# Reshaping a minibinder against an IPExxxVDY family protein

Target, an IPExxxVDY family protein from Bacteroidota: MKLKIDNELLAEEFFEDTLLLGIMASLESHQFVWQVNQSLRFDFRINNEIEIQLTKKNRNYFFSVFEFQEPHKALCYYLYKNQYDGEYLLPEFKHLDYLWLIKGDLPSKEDELALINDIRSLPAVQLVIELNNEKIKNKQHLIL

Starting minibinder, 74 residues: NKEEEEEERKSLERLIERLEELKEVAESYRLYIRVRTPDGYVDFTVAVKDDKELDALLEKLREALKEVEERLKQ

A model of the two together, with the target as the first chain:
């Protein structure tokens, strides 16, 4: 009971200043991140100090996270591959290939839409979905 | 041309399949979809409020797929 309440409070605090996008893109993560950086002028890098561990059926799964901190803004972007070695960060969205978390001083609606259109313009991208993190069952898997 | 119409067909099939898997999540969200066509692409922006709206979107996409498939037979 108490551990569960603490996790819910932690998740609520983490997601308070966030926007979450889901992306369908038929491209390997290294190529996808390279396209994002090249075409949209981001500088996503893998952060070796960030690793999400999930344990399922006595197996451990380790998910790396790509990160880009906006220069001169309190705004950070995180890019997660939703699947690793047969397991999912968000199993309820197994057909979303990537999750793009925006955290901090969030963009205006106009700037958010511009970003979504930029992502949608990438050749491998077919769908961008704006997710409601309050309704995501396994959102605690994204907490950094 | 036929190569571009085949790409449209494949794109629609893939999108329909993945949206059908999303039906298991009954929540409101916005979809920003790009479907490739011979003339470039067609963008869809859909506010989905419940399963009925997602089903309506899927029916539109299935109709579009059928039209592309019929054009490919000619």
């Amino acid at each position: 009971m108490k551990l569960k309440i603490d996790n819910e409070l932690l998740a609520e605090e983490f997601f308070e200043d966030t926007l979450l996008l889901g992306i369908m893109a038929s491209l390997e993560s290294h190529q996808f991140v390279w396209q994002v950086n090249q075409s949209l002028r981001f500088d996503f890098r893998i952060n070796n100090e960030i690793e999400i561990q999930l344990t399922k059926k006595n197996r451990n799964y380790f998910f790396s996270v790509f990160e880009f901190q906006e220069p001169h803004k309190a705004l950070c972007y995180y890019l997660y591959k939703n699947q690793y070695d047969g397991e999912y960060l968000l199993p309820e969205f197994k057909h979303l290939d990537y999750l793009w978390l925006i955290k901090g001083d969030l963009p205006s609606k106009e700037d958010e839409l511009a970003l979504i259109n930029d992502i949608r313009s990438l050749p491998a991208v077919q769908l961008v979905i704006e997710l409601n993190n309050e309704k995501i069952k396994n959102k605690q898997h994204l907490i950094l | 041309n036929k190569e571009e119409e085949e790409e449209e067909r494949k794109s629609l099939e893939r999108l329909i399949e993945r949206l059908e898997e999303l039906k298991e999540v009954a929540e409101s969200y916005r979809l920003y979809i790009r479907v490739r066509t011979p003339d470039g692409y067609v963008d869809f922006t859909v506010a989905v409020k419940d399963d009925k709206e997602l089903d309506a979107l899927l029916e539109k996409l299935r109709e579009a797929l059928k039209e592309v498939e019929e054009r490919l037979k000619q």

The site centers on the target strand Q126–E130, which pairs with the binder's first strand. On one side, a target helix presents L113, I116 and R120 to the binder's sheet. On the other, target M24, F93 and H95 meet the binder's first helix.

All structures and binding changes here are computed, not measured. Each trial mutates the current lead, initially the starting design.

## Trial 1: S11I+L15Q+Y29S

What comes of changing two helix residues and shrinking a strand tyrosine?

Prediction: The modelled interface deteriorates. In the lead, S11 hydrogen-bonds to target Q126, L15 rests against that glutamine, and Y29 meets target I129. The variant cannot be placed reliably, so the responsible mutation is unclear.

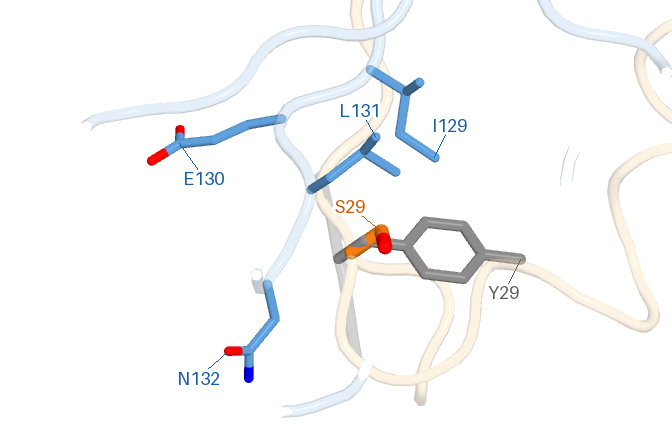
Y29S near target I129 and L131, with the old side chain gray, the new one orange and target residues blue. Throughout, dashed lines are the polar contacts of just the one model drawn; the text follows the consensus of the predictions, so the two can differ.

## Trial 2: R14N+R30F+Y32M

How does the binder respond to replacing two arginines and Y32?

Prediction: The calculation strongly disfavors this set. R14 is peripheral and R30 pairs with target E130 through its backbone, while Y32 lies against target L113, I116, R120 and V128. Losing that ring is a plausible cost, though no dependable pose supports the idea.

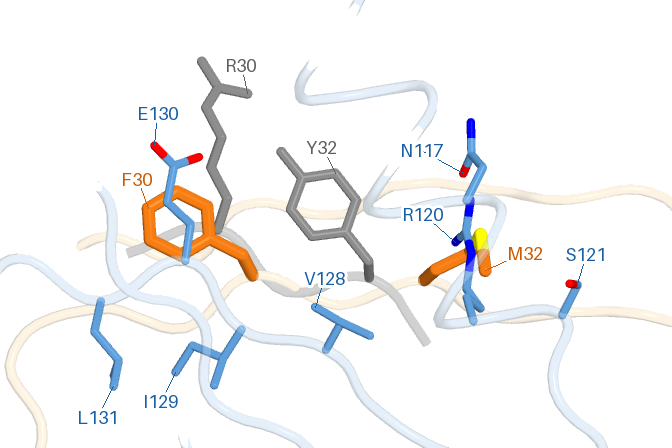
Y32M+R30F overlaid on the lead's pose, near target R120, V128 and E130.

## Trial 3: R18N+Y32L+D43Y

What if position 32 takes leucine while two charged residues turn neutral?

Prediction: Predicted affinity is much lower. The mutations remove the ring at 32 and the charges behind two salt bridges, R18 to target D97 and D43 to target R120. The binding mode is uncertain, and these losses cannot be separated.

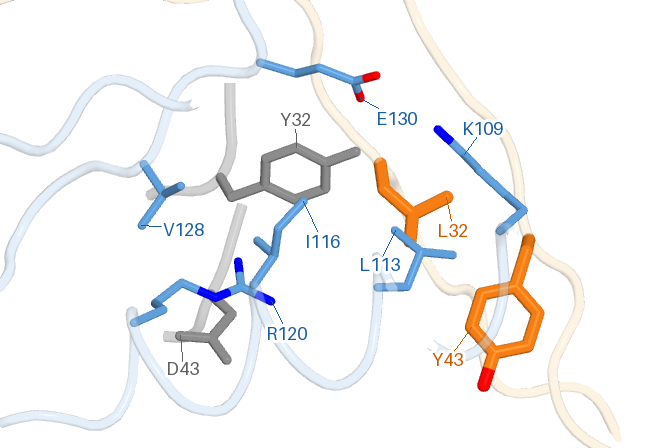
Y32L+D43Y overlaid on the lead's pose, near target L113, I116 and R120.

## Trial 4: Y32F

Does the hydroxyl on this first-strand ring matter?

Prediction: Removing it is computed to be favorable. F32 keeps the contacts with target L113, I116, R120 and V128, and binder R30 gains a salt bridge to target E130. This largely nonpolar patch probably prefers a ring with no polar group to accommodate. Y32F is carried forward.

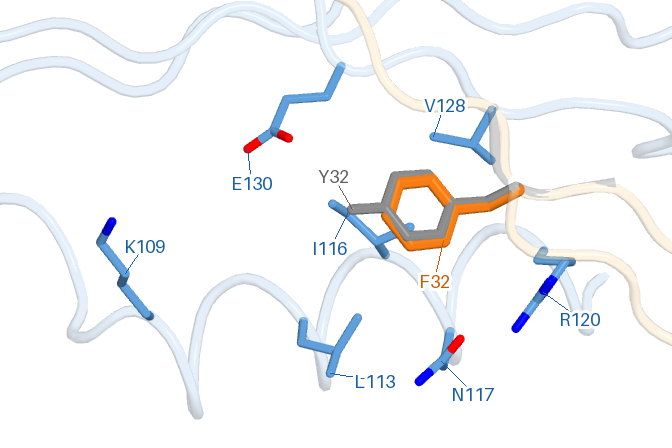
Y32F among target L113, I116, R120 and V128.

## Trial 5: Y29H+R34K

What happens when both ends of the paired strand change?

Prediction: The modelled interface deteriorates sharply. In the lead, Y29 touches target I129, and R34 lies along target R120 and S121. Both substitutions look mild, yet no trustworthy pose emerges, and the contacts do not explain why.

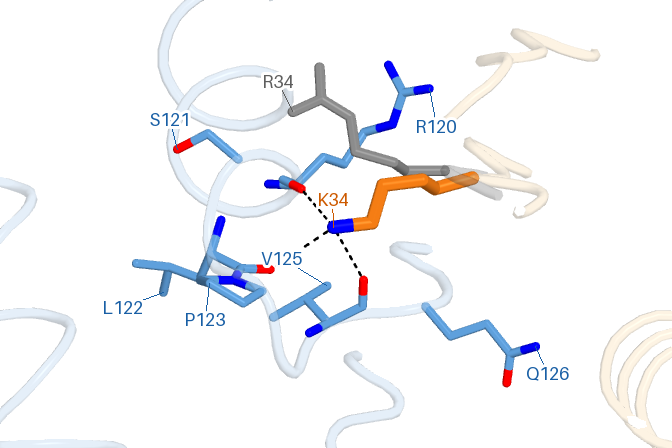
R34K beside target R120, S121 and Q126.

## Trial 6: S11R+R34K

How does K34 fare alongside an arginine in the first helix?

Prediction: This pair is computed to be highly unfavorable. The small S11, whose backbone hydrogen-bonds to target Q126, becomes long and charged, and the binder's placement is uncertain. R34K is shared with the previous trial, but neither isolates it.

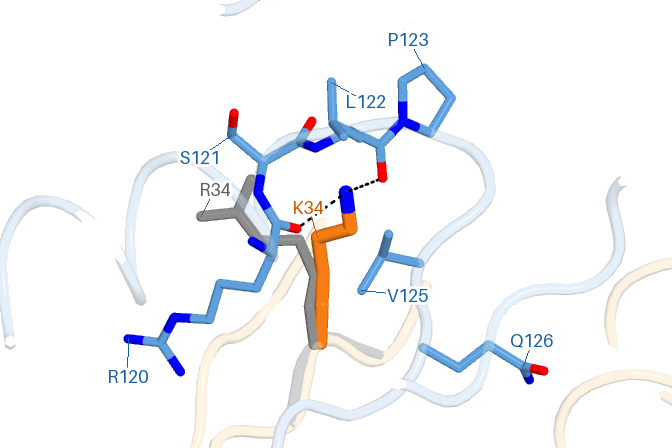
R34K with target R120–P123.

## Trial 7: R34K+D55N

And if R34K comes with a mutation in the second helix?

Prediction: The calculation favors the pair. K34 retains the strand pairing with target Q126 and adds hydrogen bonds to the backbone of target R120, S121, L122 and V125, although binder I33 and R36 lose contacts. Lysine's ammonium group suits the carbonyls exposed where a helix ends. N55 makes no steady target contact, so K34 is the likelier contributor, though unproven. Both join the lead.

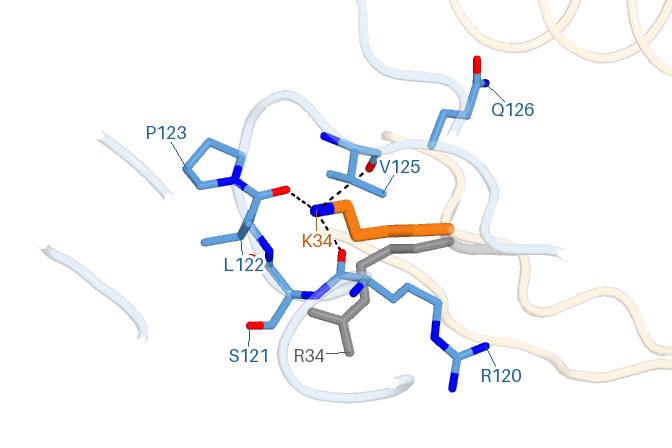
R34K facing target R120, S121, L122 and V125.

## Trial 8: S11R

What does arginine at 11 do alone?

Prediction: It is strongly disfavored by the calculation. S11 hydrogen-bonds to target Q126 through both backbone and side chain, while the variant has no reliable pose. Arginine may be too bulky for this close approach, which could also account for trial 6.

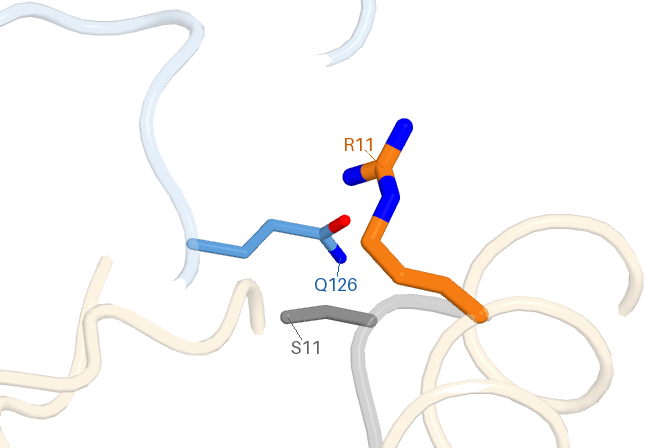
S11R beside target Q126.

## Trial 9: F44R

Can a charge replace this second-strand ring?

Prediction: Predicted affinity is far lower. F44 bonds to target R120 only through its backbone, yet the variant's placement becomes uncertain. The side chain may support the binder's own hydrophobic core, where a charge would be costly.

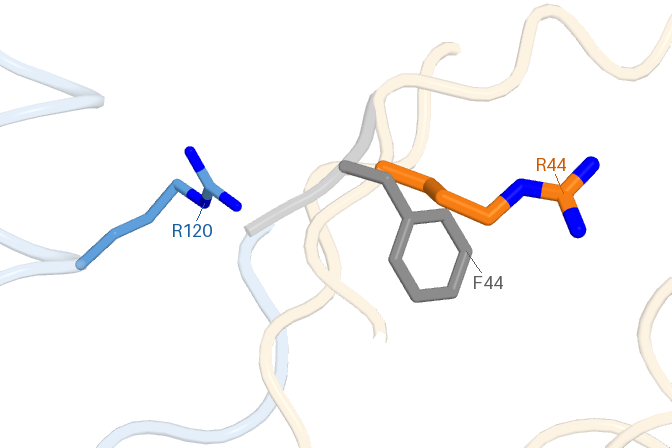
F44R near target R120.

## Trial 10: R18K+L22M+S28G

What follows from two conservative helix mutations and a glycine opening the first strand?

Prediction: The modelled interface improves. K18 preserves arginine's contacts with target M24, H95 and D97, while M22 keeps target H95 but gives up F93 and I129. G28 has no steady contact. Binder R14 now engages target S26, D97 and Q126, whereas binder E27 and R30 lose salt bridges and R30 its backbone pairing. No single cause stands out from this exchange. All three mutations are kept.

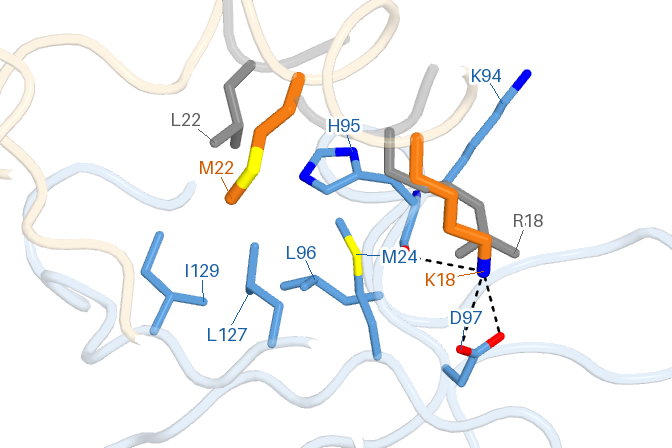
R18K+L22M near target M24, H95 and D97.

## Trial 11: L31Y+I33V+K34G

How does the paired strand take one larger and two smaller side chains?

Prediction: The combination is computed to be very unfavorable. In the lead, L31 and I33 touch target I129 and L127, respectively. Glycine removes K34's hydrogen-bonding side chain and may loosen the strand, while Y31 may crowd its neighbors. Without a credible pose, both explanations are tentative.

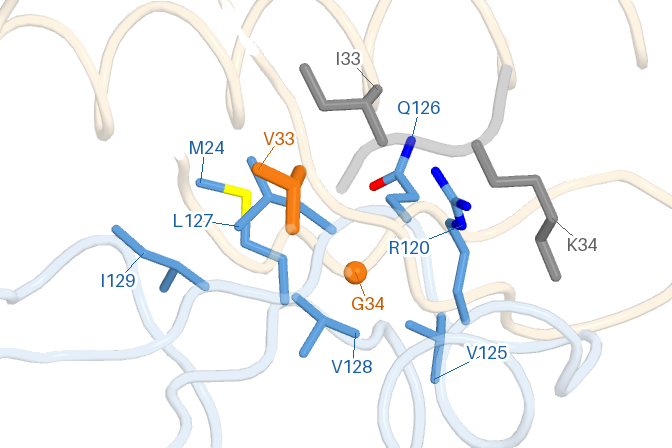
K34G+I33V overlaid on the lead's pose, near target R120, V125 and L127.

## Trial 12: Y29H

What does histidine at 29 do by itself?

Prediction: It lowers predicted affinity. H29 keeps target I129, L131 and N132 and trades E130 for F93 and K135. Binder R30 recovers its bonds to target E130, but binder K18 loses its salt bridge, and binder R14 and T45 also lose contacts. These scattered losses may outweigh the gains.

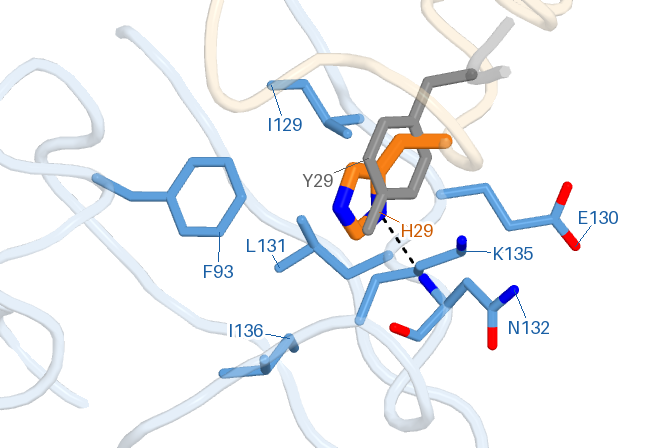
Y29H among target F93, I129, N132 and K135.

## Trial 13: F44L

How does leucine compare with phenylalanine at 44?

Prediction: Leucine is favored by the calculation. The backbone hydrogen bond to target R120 is unchanged, so contacts do not explain the gain. Taken with F44R, it suggests a nonpolar position where leucine fits the binder's fold better. F44L enters the lead.

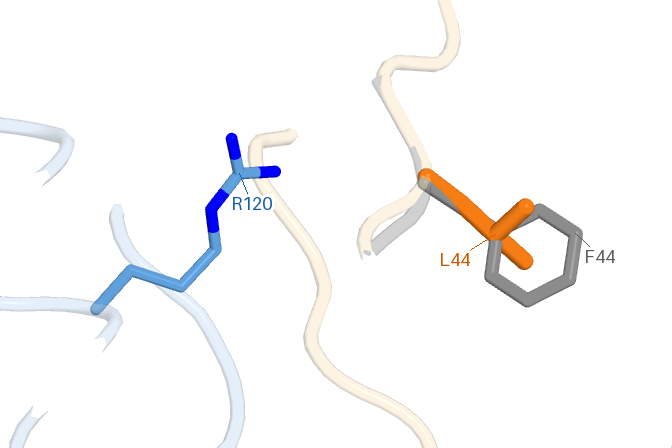
F44L near target R120.

## Trial 14: V25L

Is there room for a larger side chain late in the first helix?

Prediction: The modelled interface deteriorates. L25 touches target F93 as valine does, but binder R14, Y29 and L31 lose contacts with target A25, F93 and L127, respectively. The extra bulk may shift how the binder sits.

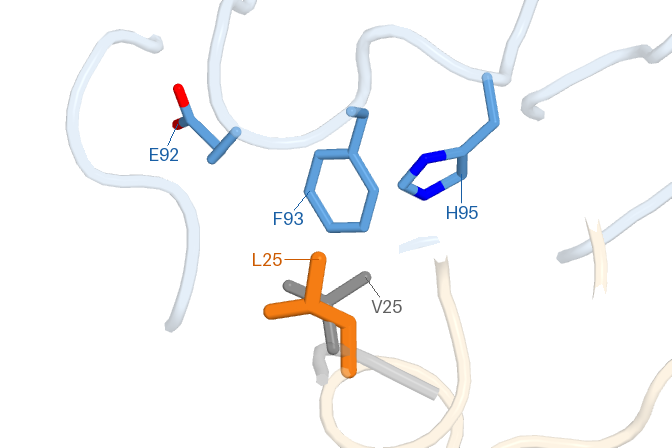
V25L beside target E92, F93 and H95.

## Trial 15: K2R+D43Y

What if tyrosine replaces the second-strand aspartate, with arginine near the N-terminus?

Prediction: Predicted affinity is essentially unchanged. Y43 still lies against target R120, without the salt bridge, and position 2 has no lasting target contact. A ring against arginine may compensate for the lost charge pair. The current lead stays.

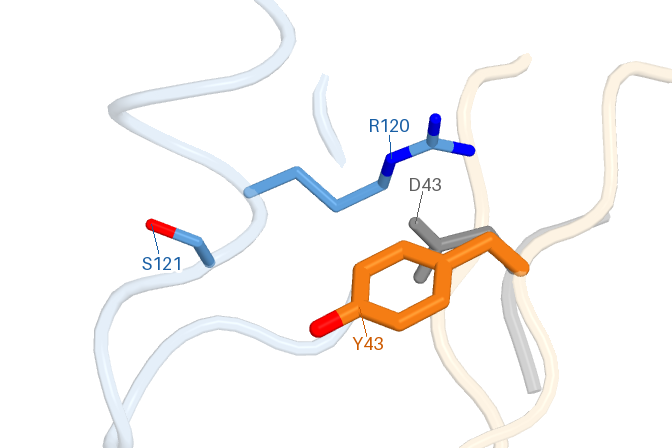
D43Y beside target R120 and S121.

## Trial 16: L15M+F32Y

What comes of restoring the hydroxyl at 32 with methionine at 15?

Prediction: The calculation disfavors this pair. M15 still meets target Q126 and Y32 keeps the same partners, but binder L31 loses target L127. This agrees with the earlier preference for phenylalanine, although M15 may contribute.

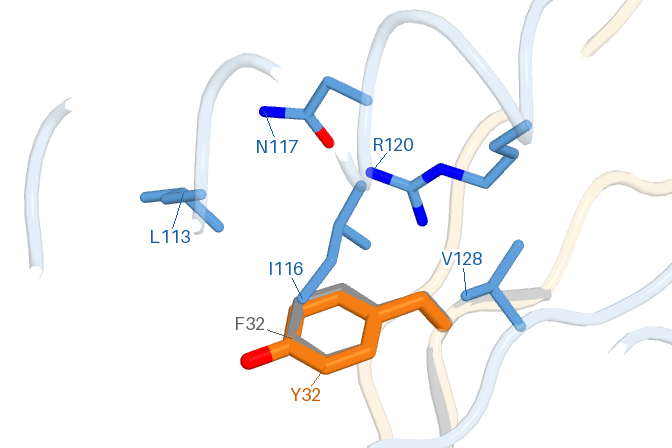
F32Y among target L113, I116 and V128.

## Trial 17: A26V+Y29H+L57G

How does H29 fare with a nearby valine and a second-helix glycine?

Prediction: Predicted affinity is higher. H29 hydrogen-bonds to the backbone of target N132 and trades target E130 for K135. V26 only grazes target F93 and I129, and G57 has no steady contact. Binder L15 gains target M24 and binder E21 gains target H95, while binder R14 loses contacts. Since Y29H alone is disfavored on an earlier lead, its effect may depend on context, or its companions may outweigh it. All three are carried forward.

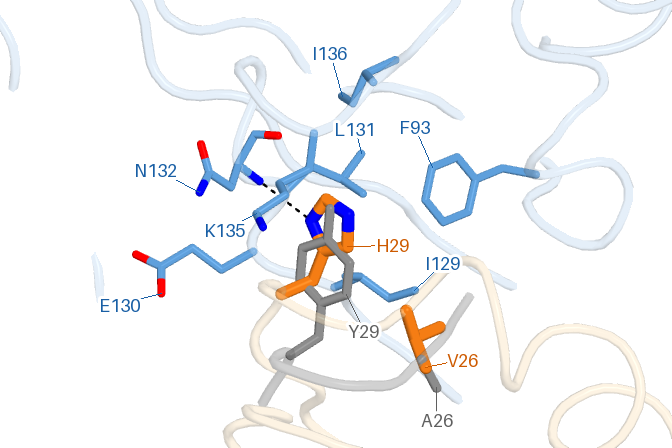
Y29H+A26V near target F93, I129 and N132.

## Trial 18: V25L+E27Q

Does L25 behave differently with a neutral residue in the adjoining loop?

Prediction: The pair is computed to be unfavorable. L25 reaches target E92 as well as F93, and Q27, like glutamate, only brushes target K135. Binder L15 loses target Q126, again suggesting that bulk at 25 disturbs contacts elsewhere.

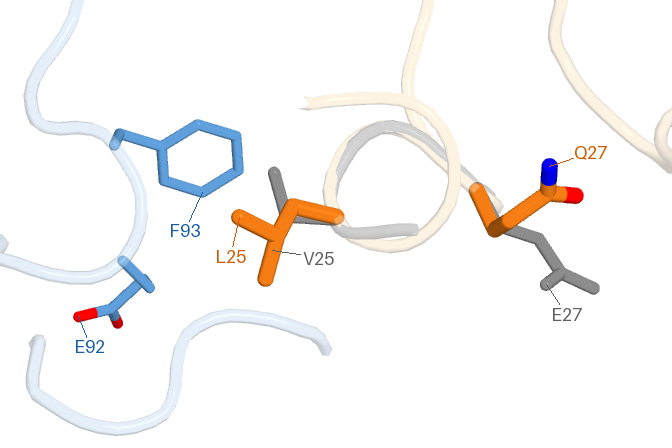
V25L+E27Q near target E92 and F93.

## Trial 19: D43Y+L54I+E63A

What happens when Y43 accompanies two second-helix mutations?

Prediction: The modelled interface improves. Y43 replaces the salt bridge to target R120 with packing, and binder K34 regains contact with target R120 and L122, including hydrogen bonds to their backbone. I54 and A63 make no steady target contact, but may act through the fold, given the neutral result for K2R+D43Y. All three are kept.

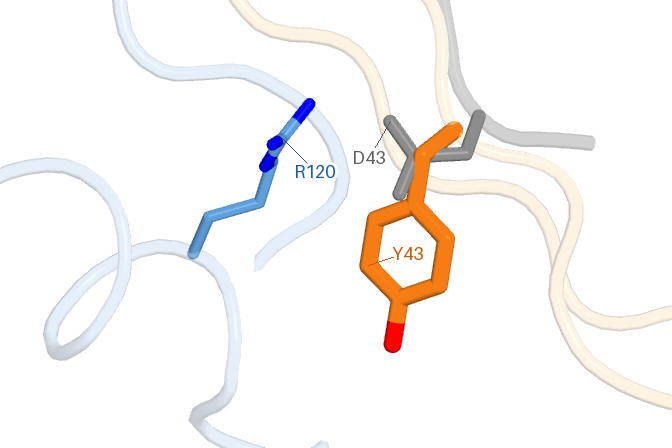
D43Y beside target R120.

## The resulting design and what the target wants

The best design overall comes from trial 19: NKEEEEEERKSLERLIEKLEEMKEVVEGHRLFIKVRTPDGYVYLTVAVKDDKEINAGLEKLRAALKEVEERLKQ

It carries R18K+L22M+A26V+S28G+Y29H+Y32F+R34K+D43Y+F44L+L54I+D55N+L57G+E63A. The calculation strongly favors it over the start and models its interface with confidence.

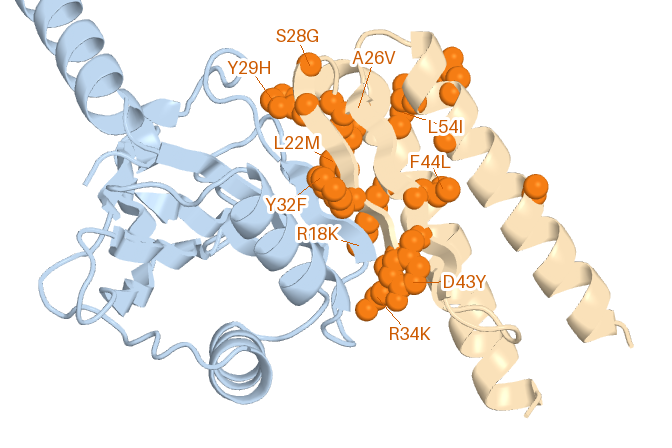
The final complex, with the target pale blue, the binder pale orange and side chains that differ from the start as orange spheres.

The predictions favor a binder strand whose positions 30, 32 and 34 pair with the backbone of target E130, V128 and Q126. Phenylalanine is preferred to tyrosine at 32, against the nonpolar patch around target L113 and I116. Lysine at 34, never tested alone, appears to suit the end of the target helix.

Around that strand, the favored binder keeps a small hydrogen-bonding S11 at target Q126, a compact V25 at target F93, and K18, E21 and M22 around target H95. Binder position 44 does best with leucine, position 43 accepts aspartate or tyrosine against target R120, and histidine at 29 is favored only in combination.

The predictions argue against arginine at binder positions 11 or 44 and leucine at 25. Less certainly, because other mutations accompany them, they also discourage removing the ring at 32 or the side chain at 34.